Biochemist: The target is a Fic family protein from Pseudomonadota: MREAGDTDQVSDQVKMLLEAIGNSELSGSELMNALGFSHRPTFRANYLNPAMESGWLDRTQPGSPRSPTQRYRLSEKARIWLQTRNEA

The starting antibody Fv, numbered sequentially along each chain (H: and L:), is: VH: QVQLVESGGGVVQPGRSLRLSCAASGFDFRKQAIHWVRQAPGKGLEWVALIGAVPSHKYYADSVKGRFTISRDNSKNTVYLQVNTLRAEDTALYYCARLGPYTEYQESAGFEYWGQGTLVTVSS VL: QSVLTQPPSVSAAPGQMVTISCSGSSSNIGRFGVSWYQHLPGTAPKLLIYDNNKRPSGIPDRFSGSKSGTSVTLGITGLQTGDEADYYCGTQDLSVPGHVFGGGTKLTVL

Structure prediction before any mutation:
């Protein structure tokens, strides 16, 4: 499945998010902390929003998108992508 | 309560190496990126490197790329900076630091927590 | 030279006020929030201001920050002899992965 993984490969920015979240659930601030980012608008514009728009992440509270307790987890698509990316 | 403590500095000749350590306590180290910032004598602060919570997420200033290696051991709450092929311009006090505060209303964080620094002197 | 430009020194008498400027460009100060640090000899740097004008807990309101275009200013009122220190501005820059800092300003309280 090399071609599907290569042509659909997420940007380096989204890959960093997927690796930081793994099997857990993290808030936007926890992701920034984990990745060492200092600027929230850039993080949202270049990392979080593109990952959400492309279906790589799910909100834990989808009915309250602006909740201050919002967390993010990997979508099924993202979990599959990570598992299949381990080809040698 | 957050505490960062650097160690491993010393006096070395050009071309030699040192391993600096940053021991952390008072926060969940496994979930935090850690930075190194240095200050050469009579000079300002210079950002050096960062390591994310995931150890493969590493970034370096151009001035040290290829010579310094950052790593972490989450079981020991410690970040390491291997400083190789040292040059006179690497002489500095080396700090580890952590960004913050992160609030719902802030757009940018600064370096909220710092260690006391460990001195590296490169003398020929 | 530092990416961000600060005056090398400023001075004023106890009880008075000073300002310390920091000039950058659209790739740094014009885009990202700025932090200010106090560095007393023999201690770790201390965050005074983040996000241009916000104070961390424990920083008195006689420290203030402001931004205009690609420049920022740290204001210190009611100067005390203990304020004698080096002061640095710092922020992100589009061209580097981390942070850039000013060259520092030595404050002398006469």
């Amino acid at each position: 499945m090399r071609e599907a993984g290569d042509t659909d490969q997420v940007s380096d920015q989204v890959k960093m998010l997927l690796e930081a979240i793994g099997n857990s659930e993290l808030s936007g601030s926890e992701l920034m902390n984990a990745l060492g980012f200092s600027h929230r608008p850039t993080f949202r514009a270049n990392y979080l929003n593109p990952a959400m728009e492309s279906g790589w992440l799910d909100r834990t509270q989808p009915g309250s998108p602006r909740s201050p307790t919002q967390r993010y987890r990997l979508s099924e698509k993202a979990r599959i992508w990570l598992q299949t990316r381990n080809e040698a | 309560q957050v505490q960062l403590v650097e160690s491993g500095g010393g006096v070395v000749q050009p071309g030699r190496s040192l391993r600096l350590s940053c021991a952390a306590s008072g926060f969940d180290f496994r979930k935090q990126a850690i930075h190194w910032v240095r200050q050469a004598p009579g000079k300002g602060l210079e950002w050096v490197a960062l390591i994310g919570a995931v150890p493969s997420h590493k970034y370096y200033a151009d001035s040290v790329k290829g010579r310094f290696t950052i790593s972490r051991d989450n079981s020991k709450n410690t970040v390491y900076l291997q400083v190789n092929t040292l040059r006179a311009e690497d002489t500095a006090l080396y700090y580890c630091a952590r960004l913050g505060p992160y609030t719902e209303y802030q757009e940018s964080a600064g370096f909220e927590y710092w260690g006391q620094g460990t001195l590296v002197t490169v003398s020929s | 030279q530092s990416v961000l430009t600060q005056p090398p020194s400023v001075s004023a008498a106890p009880g008075q006020m000073v300002t310390i400027s920091c000039s950058g460009s659209s790739s740094n100060i014009g885009r990202f929030g700025v932090s200010w640090y106090q560095h007393l000899p023999g201690t770790a740097p201390k965050l005074l201001i983040y996000d241009n004008n916000k104070r961390p807990s424990g920083i008195p309101d006689r420290f203030s920050g402001s931004k205009s275009g690609t420049s920022v200013t740290l204001g210190i009122t009611g100067l005390q002899t203990g304020d004698e220190a080096d002061y640095y501005c710092g922020t992100q820059d589009l061209s580097v992965p981390g942070h850039v800092f000013g060259g520092g300003t030595k404050l002398t309280v006469l």

Structural biologist: All structures and binding outcomes here are computed predictions, not measurements.

Biochemist: What happens with H:lysine 31 to tyrosine and H:glutamine 106 to glycine?

Structural biologist: Predicted binding is reduced. H:Tyr31 reaches further than lysine, lying against target Leu26 and hydrogen-bonding to Ser24 and the Ala34 backbone. However, H:Gly106 loses the backbone hydrogen bond to target Arg40, and may loosen CDR-H3.

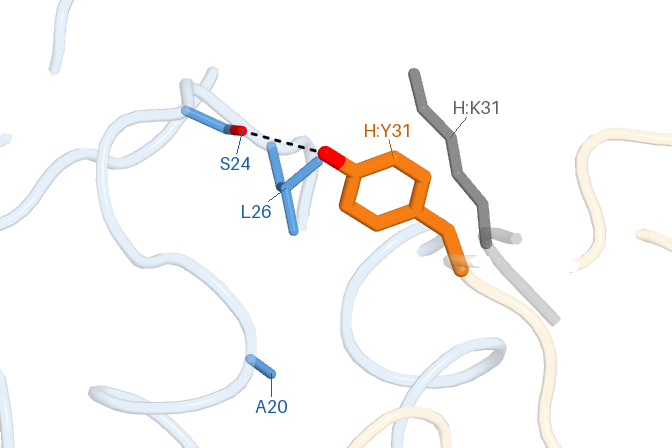
H:Lysine 31 to tyrosine near target Ala20, Ser24 and Leu26, with the old side chain gray, the new orange and the target blue. Dashes in these pictures mark polar contacts in a single prediction; the discussion ignores those that don't recur across predictions.

Biochemist: And H:leucine 50 to phenylalanine?

Structural biologist: Predicted affinity is much lower, with no reliable binding geometry. The leucine in CDR-H2 only grazes target Leu35 and Gly36, so perhaps a ring cannot fit there.

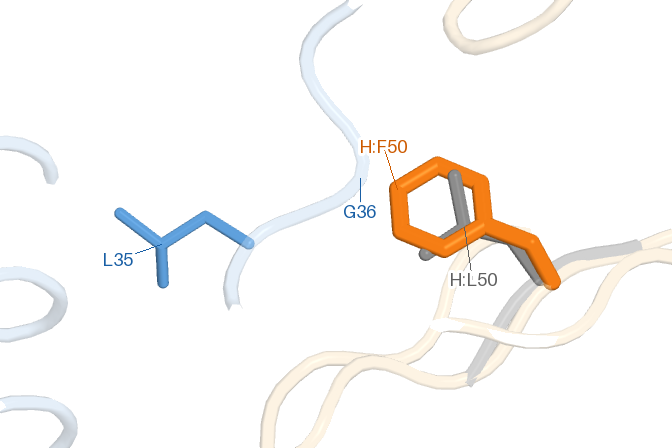
H:Leucine 50 to phenylalanine near target Leu35 and Gly36.

Biochemist: What about H:glutamate 107 to aspartate?

Structural biologist: Predicted binding is essentially unchanged. Both residues pair backbones with target Arg40 and rest against Pro41, which apparently does not require the longer side chain.

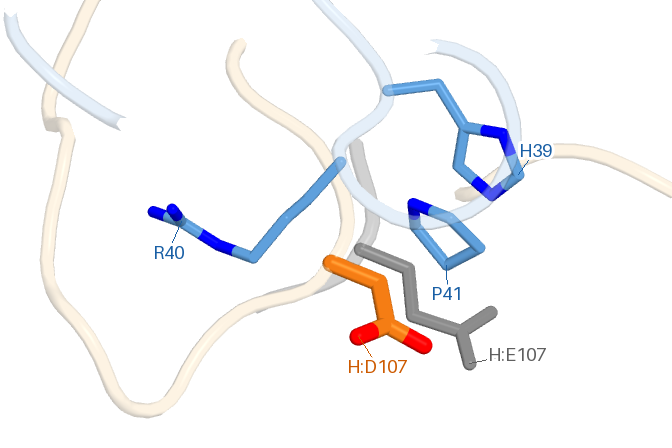
H:Glutamate 107 to aspartate beside target His39, Arg40 and Pro41.

Biochemist: Next come H:lysine 31 to tryptophan, H:alanine 53 to valine and L:glutamine 92 to methionine.

Structural biologist: This variant underperforms in silico, and its placement is uncertain. In the reference, the starting design, H:Ala53 nestles against target Ala34, while L:Gln92 hydrogen-bonds to target Ser38 and the His39 backbone. Added bulk or methionine's nonpolar side chain could be responsible.

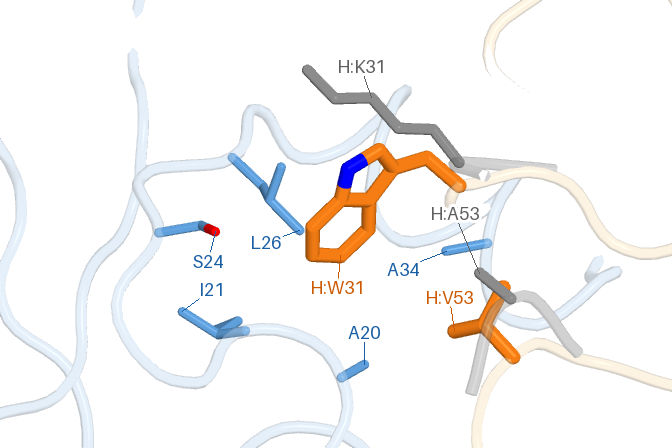
H:Lysine 31 to tryptophan and H:alanine 53 to valine near target Ala20, Ile21, Ser24, Leu26 and Ala34.

Biochemist: How does L:histidine 99 to arginine fare?

Structural biologist: It gives a large predicted loss and no trustworthy complex. The histidine in CDR-L3 just brushes target Ser38; a long, charged replacement may be hard to accommodate.

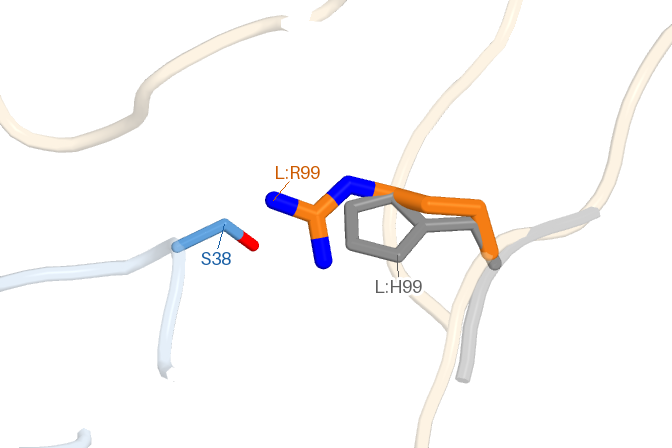
L:Histidine 99 to arginine near target Ser38, with the variant overlaid on the reference pose.

Biochemist: And H:tyrosine 102 to glutamine?

Structural biologist: Predicted binding is improved, making this the reference. Glutamine keeps tyrosine's contact with target Met32 and hydrogen bond to the Phe37 backbone, trading Asn33 contact for packing and a backbone hydrogen bond at Ser29. A slimmer polar residue seems to suit this helix, although H:Gln106 loses its bond to target Arg40 and L:Gln92 its bond to His39.

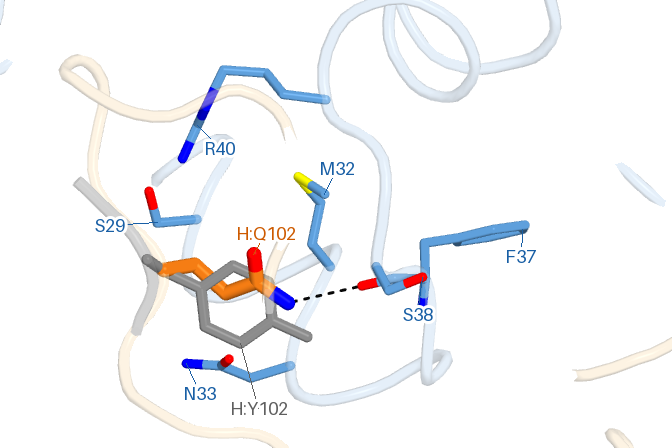
H:Tyrosine 102 to glutamine among target Ser29, Met32, Asn33, Phe37, Ser38 and Arg40.

Biochemist: What of H:histidine 57 to phenylalanine with H:alanine 109 to isoleucine?

Structural biologist: Predicted affinity is lower. H:Phe57 still covers target Met16 and Leu35 but cannot make histidine's hydrogen bond to the Leu35 backbone. H:Ile109 adds packing against target Ser38, while H:Gln102 loses its bond to target Ser29. The lost polar contacts may outweigh the packing.

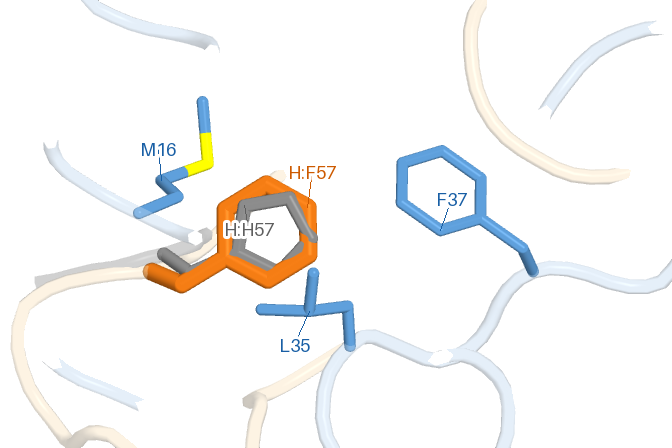
H:Histidine 57 to phenylalanine near target Met16, Leu35 and Phe37.

Biochemist: And H:serine 108 to histidine?

Structural biologist: It underperforms badly in silico. Serine only skims target Ser38 and His39, whereas histidine presses against both and hydrogen-bonds to Ser38. Yet H:Gln102 loses its bond to target Ser29, hinting that the larger residue displaces CDR-H3.

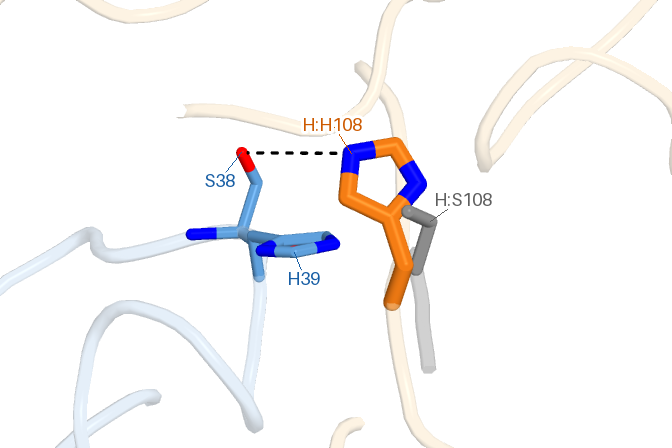
H:Serine 108 to histidine beside target Ser38 and His39.

Biochemist: Suppose we combine H:glycine 52 to alanine, H:threonine 103 to aspartate and H:serine 108 to proline.

Structural biologist: Predicted binding is sharply reduced, and the orientation is unresolved. In the reference, H:Gly52 lies near target Ala34 and H:Thr103 makes a backbone hydrogen bond with target Arg40. Replacing glycine or introducing proline restricts the backbone and might distort these loops, but the effects cannot be separated.

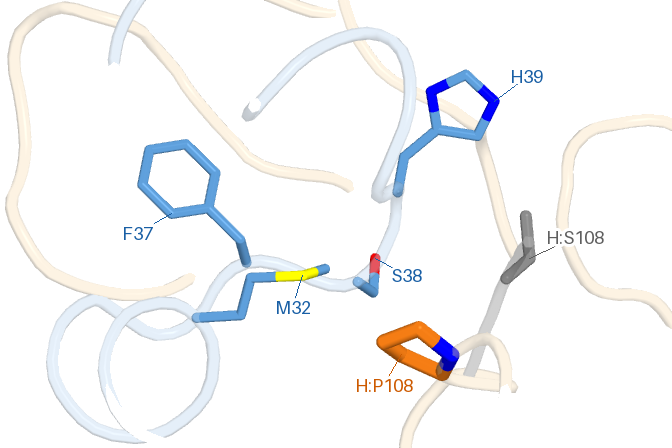
H:Serine 108 to proline near target Met32, Phe37, Ser38 and His39.

Biochemist: What about H:leucine 99 to glutamine and H:glutamine 106 to glutamate?

Structural biologist: The predicted loss is large. H:Gln99 replaces leucine's packing against target Ser38 with hydrogen bonds to Asn33, Ser38 and the Phe37 backbone, and H:Glu106 gains a backbone bond to target Arg40. These may not repay the cost of burying polar groups, and H:Gln102 also loses packing against target Ser29.

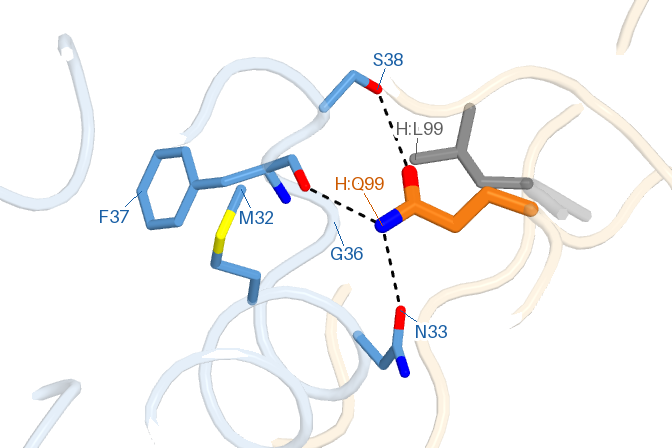
H:Leucine 99 to glutamine among target Met32, Asn33, Gly36, Phe37 and Ser38.

Biochemist: And H:glutamate 104 to aspartate with H:glutamate 107 to histidine?

Structural biologist: Predicted affinity is far lower, without a dependable docked structure. The original glutamates touch target Pro68 and Pro41, respectively. Shortening the first or putting a ring at the second could disturb that fit.

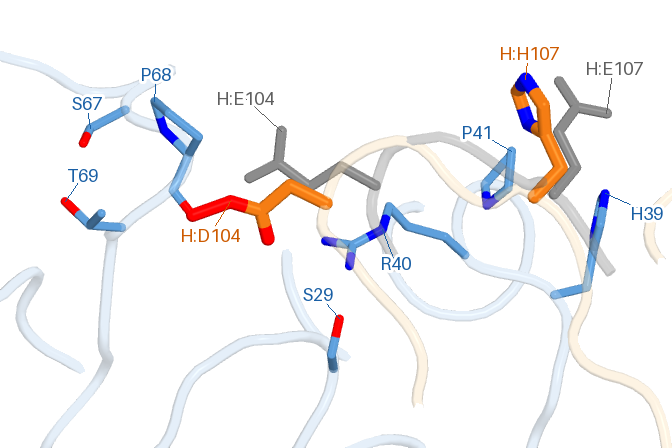
H:Glutamate 104 to aspartate and H:glutamate 107 to histidine near target Ser29, His39, Arg40, Pro41 and Pro68.

Biochemist: How about L:serine 95 to asparagine?

Structural biologist: Predicted binding stays about level, probably because neither residue at this CDR-L3 position consistently touches the target.

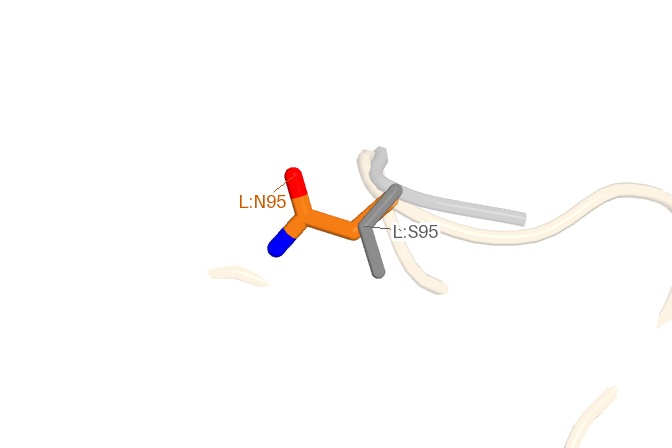
L:Serine 95 to asparagine, with no target residue close enough to draw.

Biochemist: What follows from H:glutamine 32 to phenylalanine and H:alanine 109 to valine?

Structural biologist: The pair outperforms in silico and becomes the reference. H:Phe32 maintains contact with target Asn33. H:Val109 keeps the backbone pairing with target Ser38 and adds packing, while H:Leu99 gains contact with target Gly36. A snugger fit is plausible, but isoleucine made similar contacts in a variant that fell behind, so valine cannot claim the credit alone.

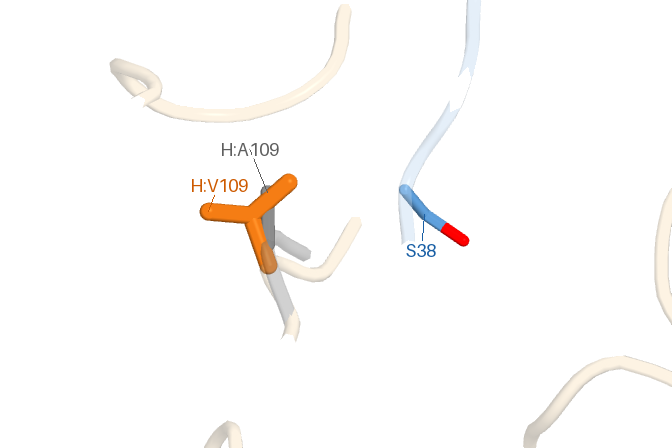
H:Alanine 109 to valine beside target Ser38.

Biochemist: Now H:proline 101 to lysine, H:glutamate 107 to asparagine and L:phenylalanine 32 to asparagine?

Structural biologist: There is a predicted gain, and all three enter the reference. H:Asn107 retains the contacts with target Arg40 and Pro41 and adds a backbone hydrogen bond to His39. L:Asn32 still touches target His39, and H:Lys101 lightly meets target Asn33. New hydrogen bonds link H:Gln106, H:Ser108 and L:Arg31 to target Arg40, Ser38 and His39, respectively, suggesting the loops settle better together.

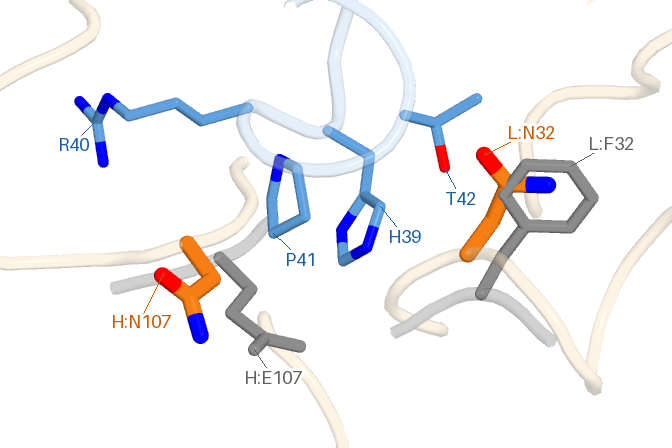
H:Glutamate 107 to asparagine and L:phenylalanine 32 to asparagine near target His39, Arg40, Pro41 and Thr42.

Biochemist: And H:lysine 31 to serine with H:lysine 101 to glycine?

Structural biologist: Predicted affinity is about the same. H:Ser31 preserves the backbone pairing with target Ala34, and H:Gly101 stays marginal beside target Asn33. Neither lysine side chain appears essential.

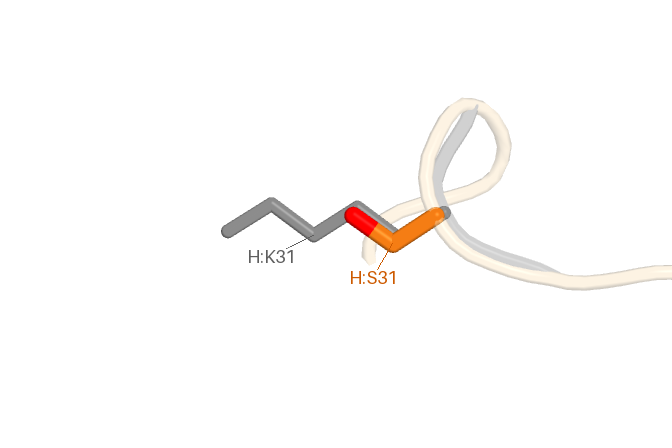
H:Lysine 31 to serine, with no target residue near enough to show.

Biochemist: What about L:asparagine 32 to tyrosine and L:leucine 94 to tyrosine?

Structural biologist: Predicted binding is virtually unchanged. L:Tyr32 extends packing from target His39 to Thr42, while L:Tyr94 loses leucine's faint contact with target Thr42 and Asn46. Hydrogen bonds to target Ser38 and His39 from neighboring residues disappear, possibly offsetting the packing.

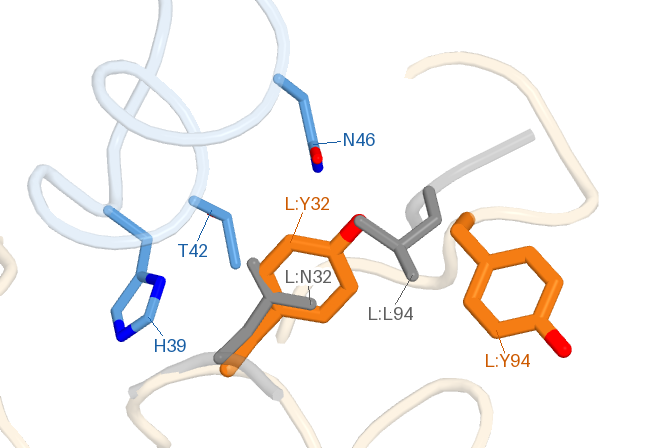
L:Asparagine 32 to tyrosine and L:leucine 94 to tyrosine near target His39, Thr42 and Asn46.

Biochemist: And H:alanine 53 to tryptophan, H:asparagine 107 to tyrosine and L:leucine 94 to phenylalanine?

Structural biologist: Predicted binding is greatly reduced. H:Trp53 adds contact with target Ala20 and Leu26, and L:Phe94 settles against target Thr42 and Asn46. However, H:Tyr107 loses the bond to target His39 and the packing against Pro41. That may matter, though any of these rings could be too bulky.

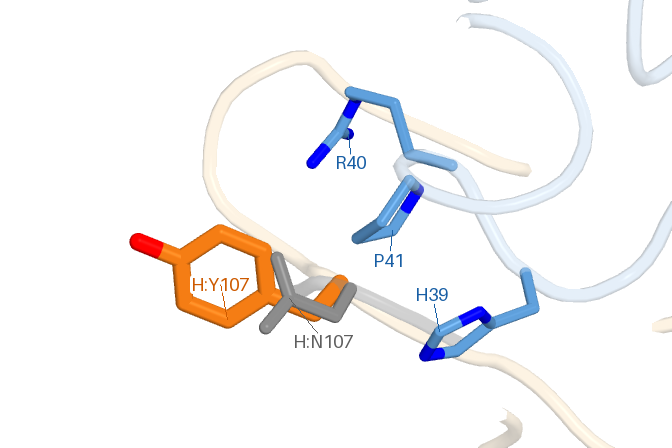
H:Asparagine 107 to tyrosine beside target His39, Arg40 and Pro41.

Biochemist: Which design is best overall?

Structural biologist: The one carrying H:Phe32, H:Lys101, H:Gln102, H:Asn107, H:Val109 and L:Asn32. It far outperforms the start in silico, with a confidently predicted interface: VH: QVQLVESGGGVVQPGRSLRLSCAASGFDFRKFAIHWVRQAPGKGLEWVALIGAVPSHKYYADSVKGRFTISRDNSKNTVYLQVNTLRAEDTALYYCARLGKQTEYQNSVGFEYWGQGTLVTVSS VL: QSVLTQPPSVSAAPGQMVTISCSGSSSNIGRNGVSWYQHLPGTAPKLLIYDNNKRPSGIPDRFSGSKSGTSVTLGITGLQTGDEADYYCGTQDLSVPGHVFGGGTKLTVL

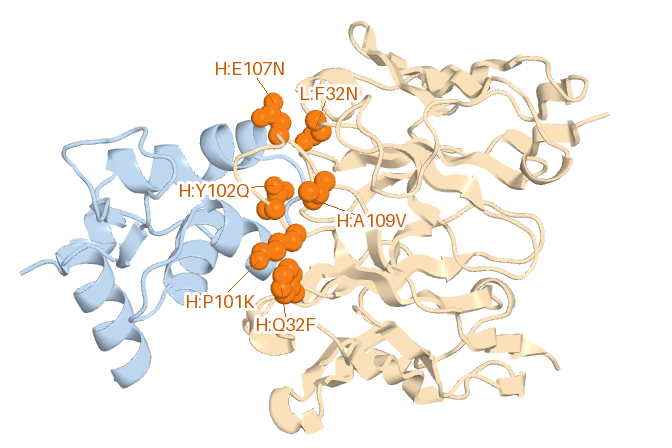
The final complex, with the target pale blue, the binder pale orange and side chains differing from the start as orange spheres.

Biochemist: What does this target want from a binder?

Structural biologist: The predictions favor close backbone pairing: H:Lys31, H:Ala33 and H:Ala53 with target Asn33 and Ala34, and H:Asn107 and H:Val109 with target Arg40 and Ser38. Slim, polar H:Gln102 against target Ser29 and Met32 is the only mutation that improves predicted binding in isolation.

They also favor keeping H:Ser108 small, H:Leu50 and L:His99 as they are, and, on evidence from combined mutations, H:Leu99 nonpolar and position H:107 polar without a ring. H:His57 near target Met16 and Glu19, and L:Gln92 near target Ser38, seem to need hydrogen-bonding side chains. Avoid adding bulk around target Leu35 to His39 merely to gain contacts, since more contact often accompanies lower predicted affinity.